# Nanobody swaps against a HigA family antidote protein

A glutamate on one helix, directly beside an isoleucine and a phenylalanine, set a negative charge against a greasy surface at the site studied here. The target was an addiction module antidote protein of the HigA family from Enterobacterales, possibly a single domain of it, and the binder was a 123-residue nanobody. All structures and reported effects came from computational prediction, and none was measured.

Target sequence: MSTEKSEPTTVGEMLNEEFLIPLNISPNELAALMGTSHERIRLIIENGQRLTPEEAMLFSEIFSTDVLFWTRLQKIHDAWASK

Starting nanobody: QVQLVESGGGLAQAGGSLRLSCAASGRTSSIHIMAWFRQPPGKEREFVAAGFGSFSSTYYADSVKGRFTISRDNAKNTVYLQMNSLKPEDTAVYYCAALARNYDGPRPVDAYWGQGTQVTVSS

This is the structural model for those sequences.
Amino acid sequence: MSTEKSEPTTVGEMLNEEFLIPLNISPNELAALMGTSHERIRLIIENGQRLTPEEAMLFSEIFSTDVLFWTRLQKIHDAWASK
Amino acid sequence: QVQLVESGGGLAQAGGSLRLSCAASGRTSSIHIMAWFRQPPGKEREFVAAGFGSFSSTYYADSVKGRFTISRDNAKNTVYLQMNSLKPEDTAVYYCAALARNYDGPRPVDAYWGQGTQVTVSS
Repeated sequence: MSTEKSEPTTVGEMLNEEFLIPLNISPNELAALMGTSHERIRLIIENGQRLTPEEAMLFSEIFSTDVLFWTRLQKIHDAWASK
Repeated sequence: QVQLVESGGGLAQAGGSLRLSCAASGRTSSIHIMAWFRQPPGKEREFVAAGFGSFSSTYYADSVKGRFTISRDNAKNTVYLQMNSLKPEDTAVYYCAALARNYDGPRPVDAYWGQGTQVTVSS
């Protein structure tokens, strides 16, 4: 367990690297689909900003993930950051 | 596997209308989202419209809202884009896309893209 202190995957990293890139969907296209700004999506991806509950729900709908997938990922990162 | 074939593109005058069709085949029951994207000449591809599930929820880019309508015909596994009040800025290759559930893959959805259909709007 030598990596226990390692920074966990952010929601933005998961979104971009495991969903957007493999699906060939750009951040701008996602922002437009969601009715939000490119700047908001950039802050999530690049600055590790947290999702709102509405954003987490919408990601679950768009990417057909479990309804708690994004919120659990966020909570894991939050717990690491509070140490 | 899902295959998507677009049709209905062509030349229109400004102010005119066109209707694009996207015929889906293969594992169409797995389709979760159907969407239209477009690539204007010399620009990056951009989102146009999407429908979720039974199209109970539909979404549009601001540049097309009020002019374009996405719809579906369940009997034919076909999605339409009705384009009204066309402008020269709507000139692009239009692509149909589907996000389909993938129960065996590394993520719960896969994306499928059509080959595109050219729309040209002259002034």

Residues were numbered sequentially along each chain, without an antibody numbering scheme. At the start, the binder's CDR1 met target Glu61 and Ile62, its CDR2 met Leu33 and Ile62, and its CDR3 covered Phe19, Leu23 and their neighbours. Framework Arg45 formed a salt bridge with target Glu29. Each candidate carried one or two swaps in the binder, made on the best design so far.

## 1. p.Leu99Met

The p.Leu99Met swap was predicted to make the binder bind worse. In CDR3, Leu99 had rested against target Leu23, whereas the longer, more flexible methionine reached Ile25 and Phe63. Binder Phe47 also lost target Glu29. The new contacts apparently did not repay these losses, and the starting design was kept.

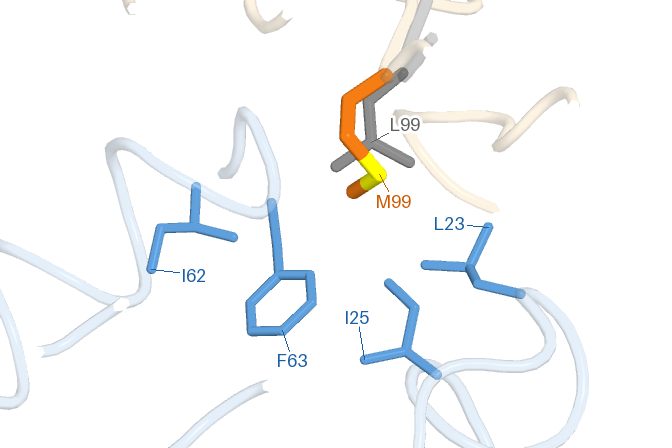
Close-up of p.Leu99Met, with the old side chain in gray, the new one in orange and target Leu23, Ile25, Ile62 and Phe63 in blue. Dashes in these pictures mark polar contacts in a single prediction; the text goes by what most predictions agree on, which may be fewer bonds.

## 2. p.Tyr59Met

The p.Tyr59Met form gripped the target more tightly in the model and became the best design so far. This CDR2 position kept target Leu33 and added Gly35, perhaps because a pliable chain fitted there better than a rigid ring. Binder His32 gained a hydrogen bond to target Ser64 and Val109 reached Phe19, although Phe52 lost target Ile62 and Leu99 lost Leu23.

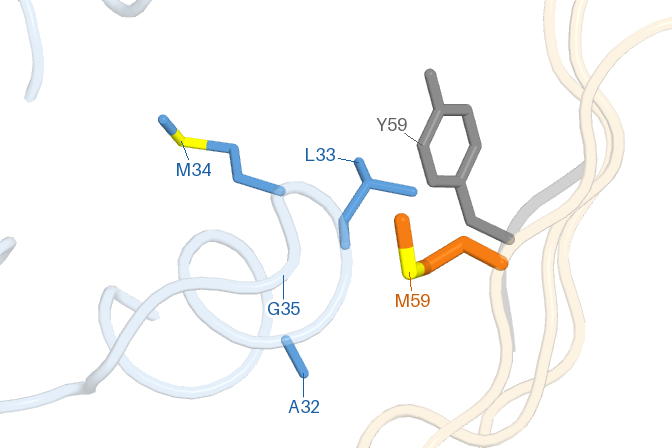
p.Tyr59Met beside target Ala32, Leu33, Met34 and Gly35.

## 3. p.His32Phe

The p.His32Phe mutant was expected to bind far less avidly than the best design so far. In CDR1, His32 had hydrogen-bonded to target Ser64 and to the backbone of Glu61 and Ile62. Phenylalanine offered a ring without polar atoms, and the complex could no longer be modelled with confidence.

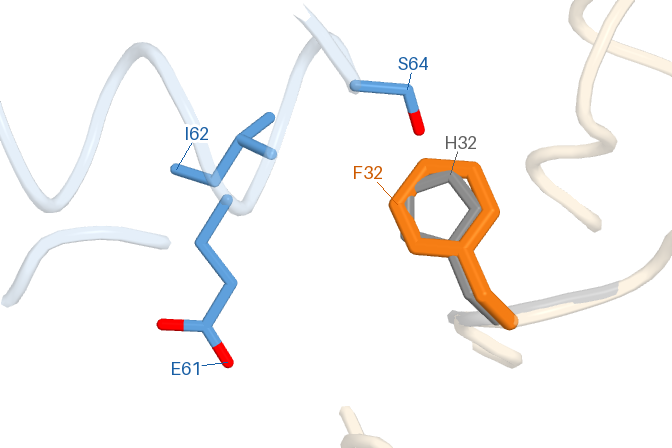
p.His32Phe laid onto the earlier design's pose, near target Glu61, Ile62 and Ser64.

## 4. p.His32Leu

With p.His32Leu, predicted binding was far worse. The leucine side chain could not make the histidine's hydrogen bonds either, and no reliable binding arrangement emerged. Both nonpolar replacements thus suggested that these bonds helped to position the nanobody, and His32 stayed.

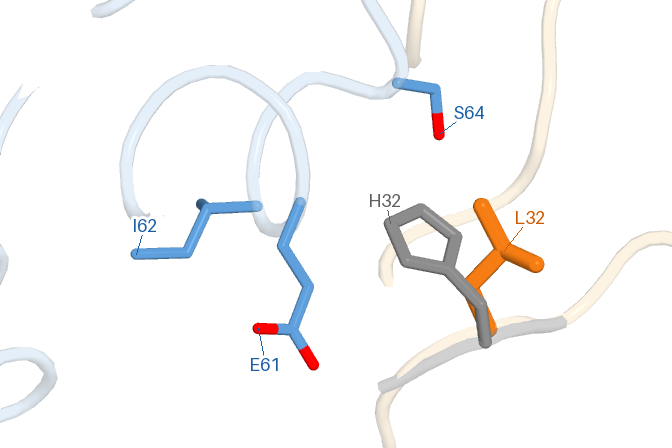
p.His32Leu superimposed on the earlier design's pose, with target Glu61, Ile62 and Ser64.

## 5. p.Phe52Pro

The p.Phe52Pro form held the target less tightly in the prediction. Phe52 in CDR2 had covered target Leu33, while proline made no lasting contact and may have constrained the loop. Binder Phe55 moved against target Glu61 and Ile62, and Arg101 bonded to Ser64. However, binder His32 lost its bonds to Ile62 and Ser64, and Met59 left Gly35.

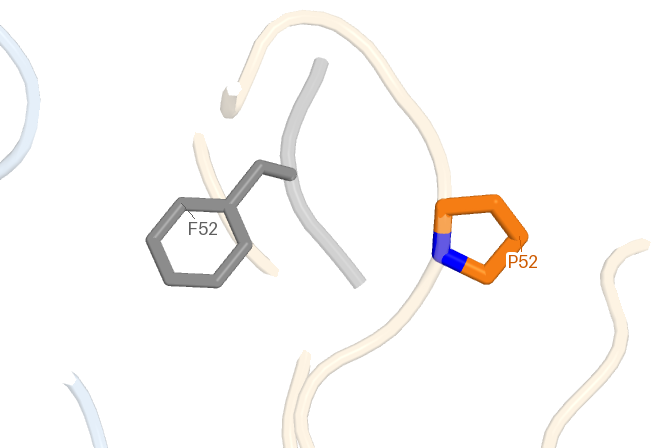
p.Phe52Pro with the old binder laid onto the new pose and no target residue close enough to draw.

## 6. p.Ser57Lys/p.Leu99Phe

The p.Ser57Lys/p.Leu99Phe mutant was expected to bind more avidly, and both swaps were carried forward. Ser57 in CDR2 had lacked a stable partner, but lysine formed a salt bridge with target Glu61. Phe99 settled against target Ile25 and Ile62, which leucine had only grazed. Binder Phe52 gained target Glu61 and Trp113 gained Ile25, while Met59 loosened from Leu33 and Gly35. This candidate could not divide the credit between the two swaps.

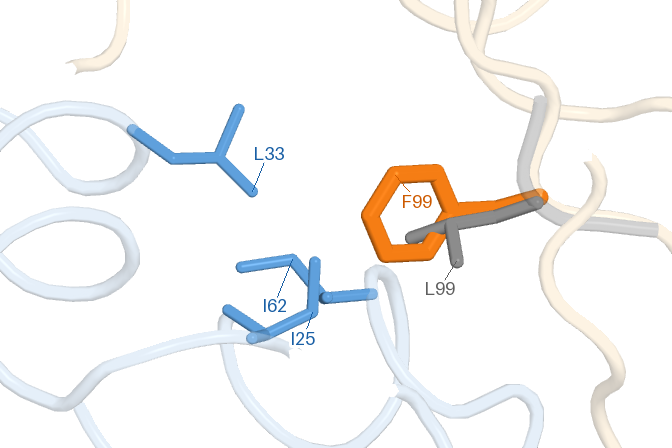
p.Leu99Phe among target Ile25, Leu33 and Ile62.

## 7. p.Arg107Tyr

Introducing p.Arg107Tyr worsened predicted binding. Arg107 in CDR3 had hydrogen-bonded to the backbone of target Glu18 while lying along Pro22 and Leu23. Tyrosine touched and bonded to Glu18 but left the other two, and binder Pro108 lost target Thr65. Arginine's long chain and polar tip seemed better able to do both jobs.

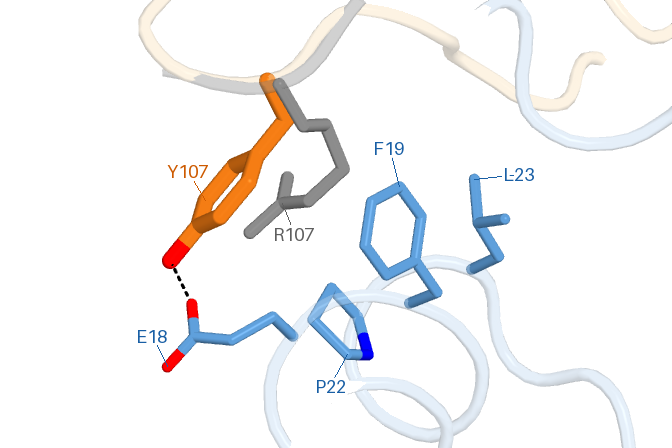
p.Arg107Tyr near target Glu18, Phe19, Pro22 and Leu23.

## 8. p.Met59Tyr

The p.Met59Tyr form, which restored the starting residue, had a far weaker modelled grip. Methionine had brushed the target from Ala32 to Gly35, and tyrosine only brushed Leu33 and Leu58. Binder His32 lost its bond to target Ser64 and Trp113 lost Ile25, so the ring may have shifted the wider fit.

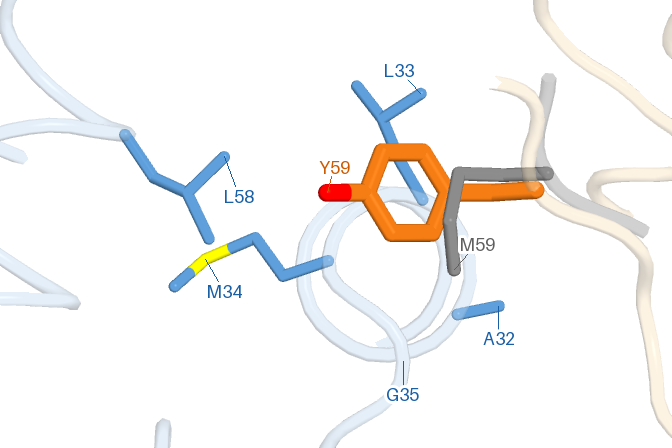
p.Met59Tyr with target Ala32 to Gly35 and Leu58.

## 9. p.Phe99Leu/p.Arg107Asp

The p.Phe99Leu/p.Arg107Asp mutant was predicted to bind far less avidly. Leu99 kept target Ile25 but lost Ile62. Asp107, short and negatively charged near target Glu18, held none of the arginine's contacts. Binder His32, Pro108 and Val109 also lost target Ser64, Thr65 and Phe19, respectively. Either swap could have contributed.

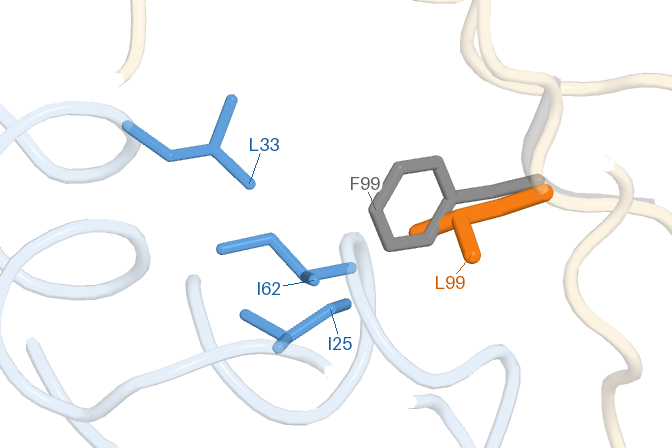
p.Phe99Leu beside target Ile25, Leu33 and Ile62.

## 10. p.Phe99Ile

The p.Phe99Ile swap made computed binding far worse. Isoleucine hardly reached target Ile25 and Ile62, both of which the ring had contacted. The bond to target Ser64 passed from binder His32 to Arg101, while Val109 lost Phe19 and Trp113 lost Ile25. As a lone swap, it suggested that position 99 needed phenylalanine's bulk or shape as well as hydrophobicity.

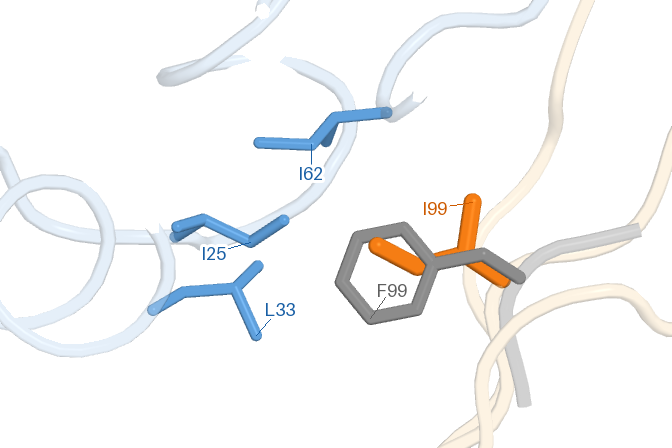
p.Phe99Ile facing target Ile25, Leu33 and Ile62.

## 11. p.Ala50Trp

The p.Ala50Trp form gripped far less tightly in the model. Ala50 in CDR2 had only skimmed target Leu33, whereas tryptophan pressed against it and hydrogen-bonded to its backbone. Yet binder Phe52 lost Leu33, His32 lost its bond to Ser64 and Trp113 lost Ile25. The large ring probably crowded out established contacts.

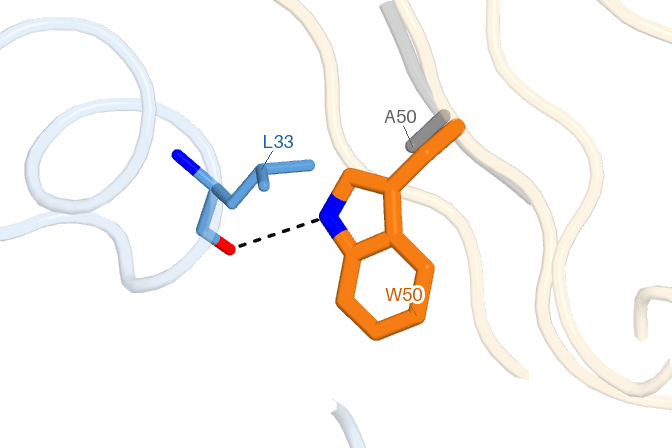
p.Ala50Trp next to target Leu33.

## 12. p.Asp110Glu

The p.Asp110Glu mutant was expected to bind about as well as the best design so far, which stayed in place. Both acids at this CDR3 position made only glancing contact with target Leu23. The charge was conserved, and the extra methylene found no new partner.

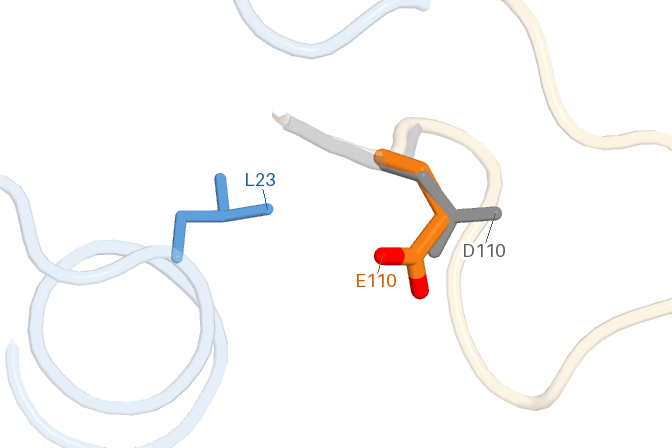
p.Asp110Glu near target Leu23.

## 13. p.Lys57Tyr/p.Pro108Leu

Together, p.Lys57Tyr/p.Pro108Leu made predicted binding far worse. Tyr57 gave up the salt bridge with target Glu61. In CDR3, Leu108 kept the proline's contacts with target Ser64 and Thr65 but lost Phe19. Binder Arg107 also left target Leu23, and His32 lost Ser64. The missing charge, a looser loop or both may have been responsible.

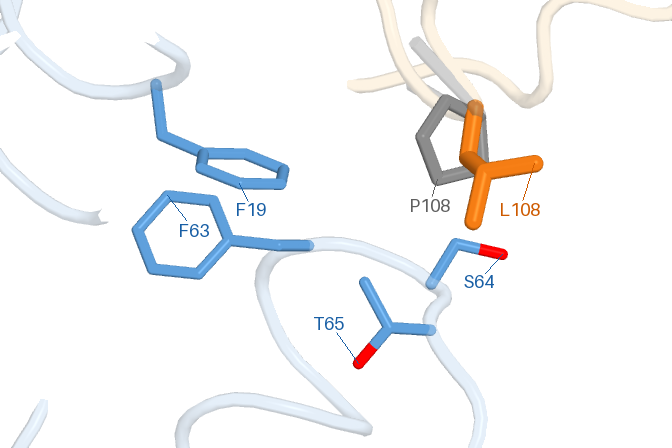
p.Pro108Leu with target Phe19, Phe63, Ser64 and Thr65.

## 14. p.Ala111Val

The p.Ala111Val form had a tighter predicted grip and became the best design so far. Both residues at this CDR3 position lay against target Leu23, which binder Val109 now ceased to contact. Valine's two extra carbons may have covered the leucine more fully, although the contacts alone did not explain the gain.

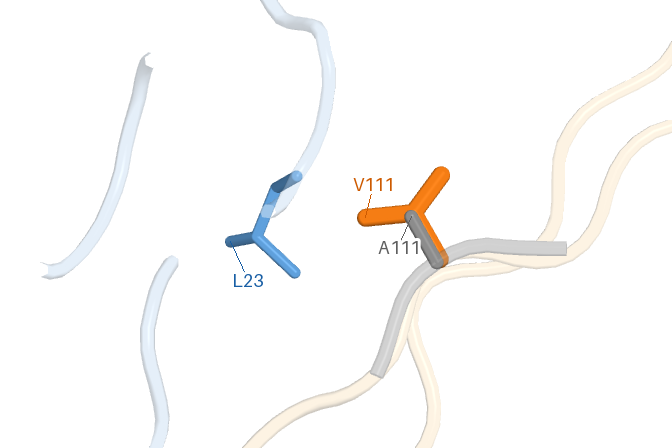
p.Ala111Val against target Leu23.

## 15. p.Ile33Glu/p.Met59Gln

The p.Ile33Glu/p.Met59Gln mutant was expected to bind far less avidly. Binder Ile33 in CDR1 had nestled against target Ile62, but glutamate only skirted Leu33, Glu61 and Ile62. Gln59 kept the methionine's faint contacts. Binder His32 lost target Ser64, Phe52 lost Glu61 and Phe99 lost Leu33. An acid beside hydrophobic residues and another acid was a plausible cause, though it was not tested alone.

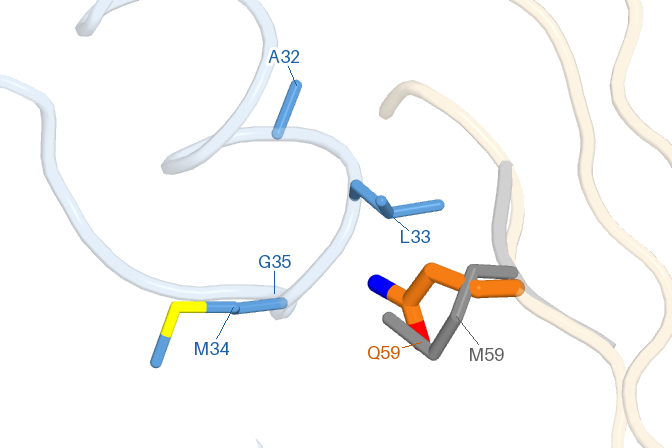
p.Met59Gln alongside target Ala32, Leu33, Met34 and Gly35.

## 16. p.Met59Tyr

On the design carrying Val111, p.Met59Tyr made computed binding worse. Tyrosine lay against target Leu33 and Met34, where methionine had made only light contact, and binder Phe52 gained target Leu58 and Ile62. These added contacts did not account for the decline, and Met59 was retained.

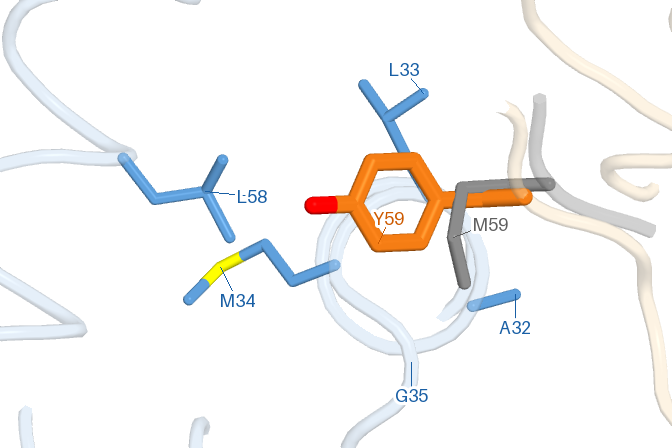
p.Met59Tyr near target Leu33, Met34, Leu58 and their neighbours.

## 17. p.Met59Tyr/p.Asp104Ser

The p.Met59Tyr/p.Asp104Ser form held less tightly in the model. Tyr59 traded light contact with target Ala32 to Gly35 for light contact with Leu33 and Leu58. Neither residue at CDR3 position 104 engaged the target steadily. Binder Phe52 gained target Ile62, while Phe99 lost Leu33. The outcome resembled that of tyrosine alone, with no evident rescue by serine.

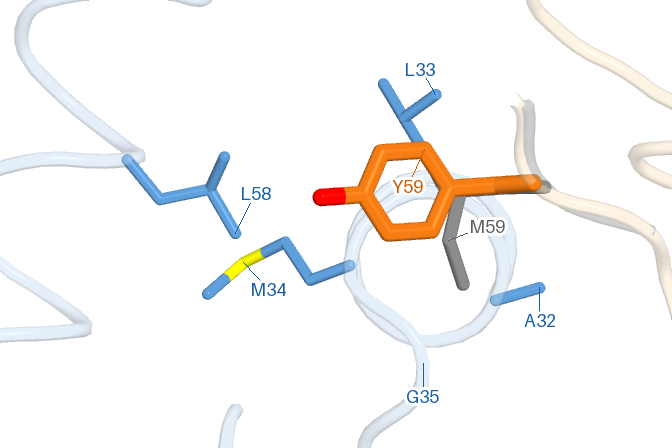
p.Met59Tyr beside target Ala32 to Gly35 and Leu58.

## 18. p.Lys57Arg

The p.Lys57Arg mutant was predicted to bind about as avidly as the best design so far. Arginine preserved the salt bridge with target Glu61, and binder Met59 gained target Gly35. Either long, positive side chain seemed adequate, and lysine stayed.

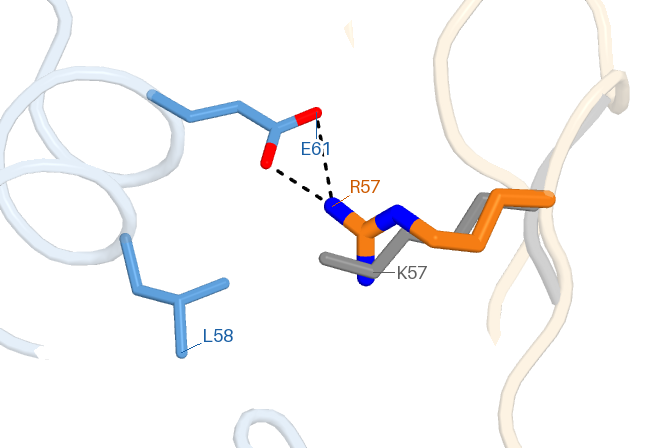
p.Lys57Arg near target Leu58 and Glu61.

## 19. p.Phe52Arg/p.Met59Tyr

With p.Phe52Arg/p.Met59Tyr, predicted binding was far worse. Arg52 lost the phenylalanine's contact with target Leu33 and formed a salt bridge with Glu61, while binder Lys57 lost its own. Tyr59 merely grazed target Leu33. The drop exceeded that for tyrosine alone on this design, suggesting that arginine sacrificed hydrophobic contact only to replace an existing bridge.

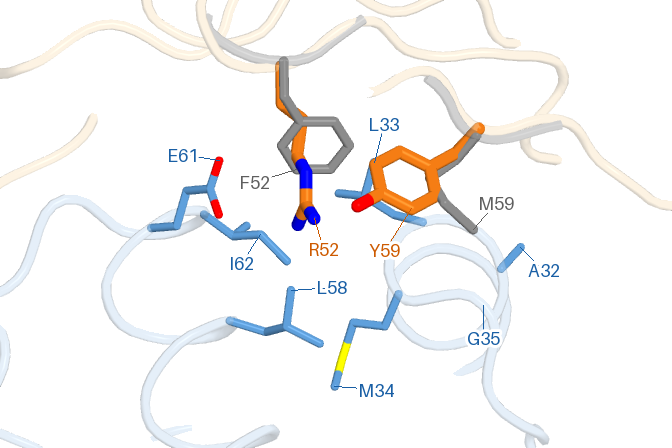
p.Phe52Arg/p.Met59Tyr with target Ala32 to Gly35, Leu58, Glu61 and Ile62.

## The resulting design

Candidate 14 was the best overall, carrying p.Ser57Lys/p.Tyr59Met/p.Leu99Phe/p.Ala111Val. It was predicted to bind far better than the starting nanobody, and its interface was modelled with confidence.

Final nanobody: QVQLVESGGGLAQAGGSLRLSCAASGRTSSIHIMAWFRQPPGKEREFVAAGFGSFSKTMYADSVKGRFTISRDNAKNTVYLQMNSLKPEDTAVYYCAAFARNYDGPRPVDVYWGQGTQVTVSS

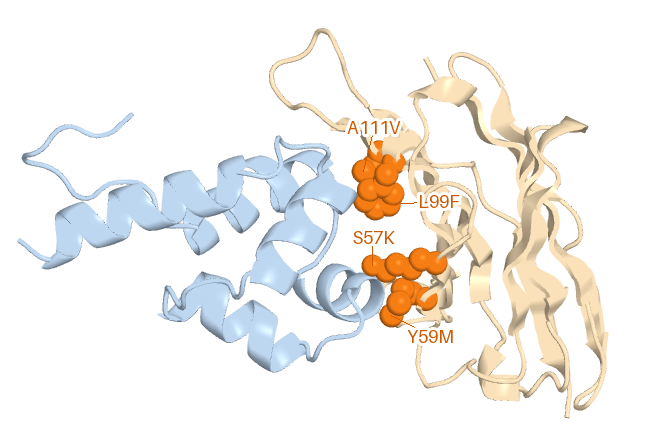
The whole final complex, with the target in pale blue, the binder in pale orange and the side chains that differ from the start as orange spheres.

## What the target wanted from a binder

The predictions favored hydrophobic cover with a few well-placed polar groups. Around target Leu33 and Ile62, the binder did best with phenylalanines at 52 and 99 and kept isoleucine at 33. Target Leu23 suited valine at 111, while Pro108 and Val109 covered Phe19. Methionine was preferred to tyrosine at 59, despite its light contacts.

Among polar groups, the predictions favored binder His32 bonding to target Ser64 and the backbone of Glu61 and Ile62, lysine or arginine at 57 facing Glu61, and Arg107 spanning Glu18 to Leu23. The framework bridge from Arg45 to target Glu29 persisted but was never tested.

The swaps to avoid were phenylalanine or leucine at 32, tryptophan at 50, proline at 52, tyrosine at 107 and aliphatic replacements for Phe99. Acids at 33 or 107, arginine at 52, tyrosine at 57 and leucine at 108 were also suspect, though each appeared only in a pair. New contacts often failed to improve predicted binding when established ones were lost.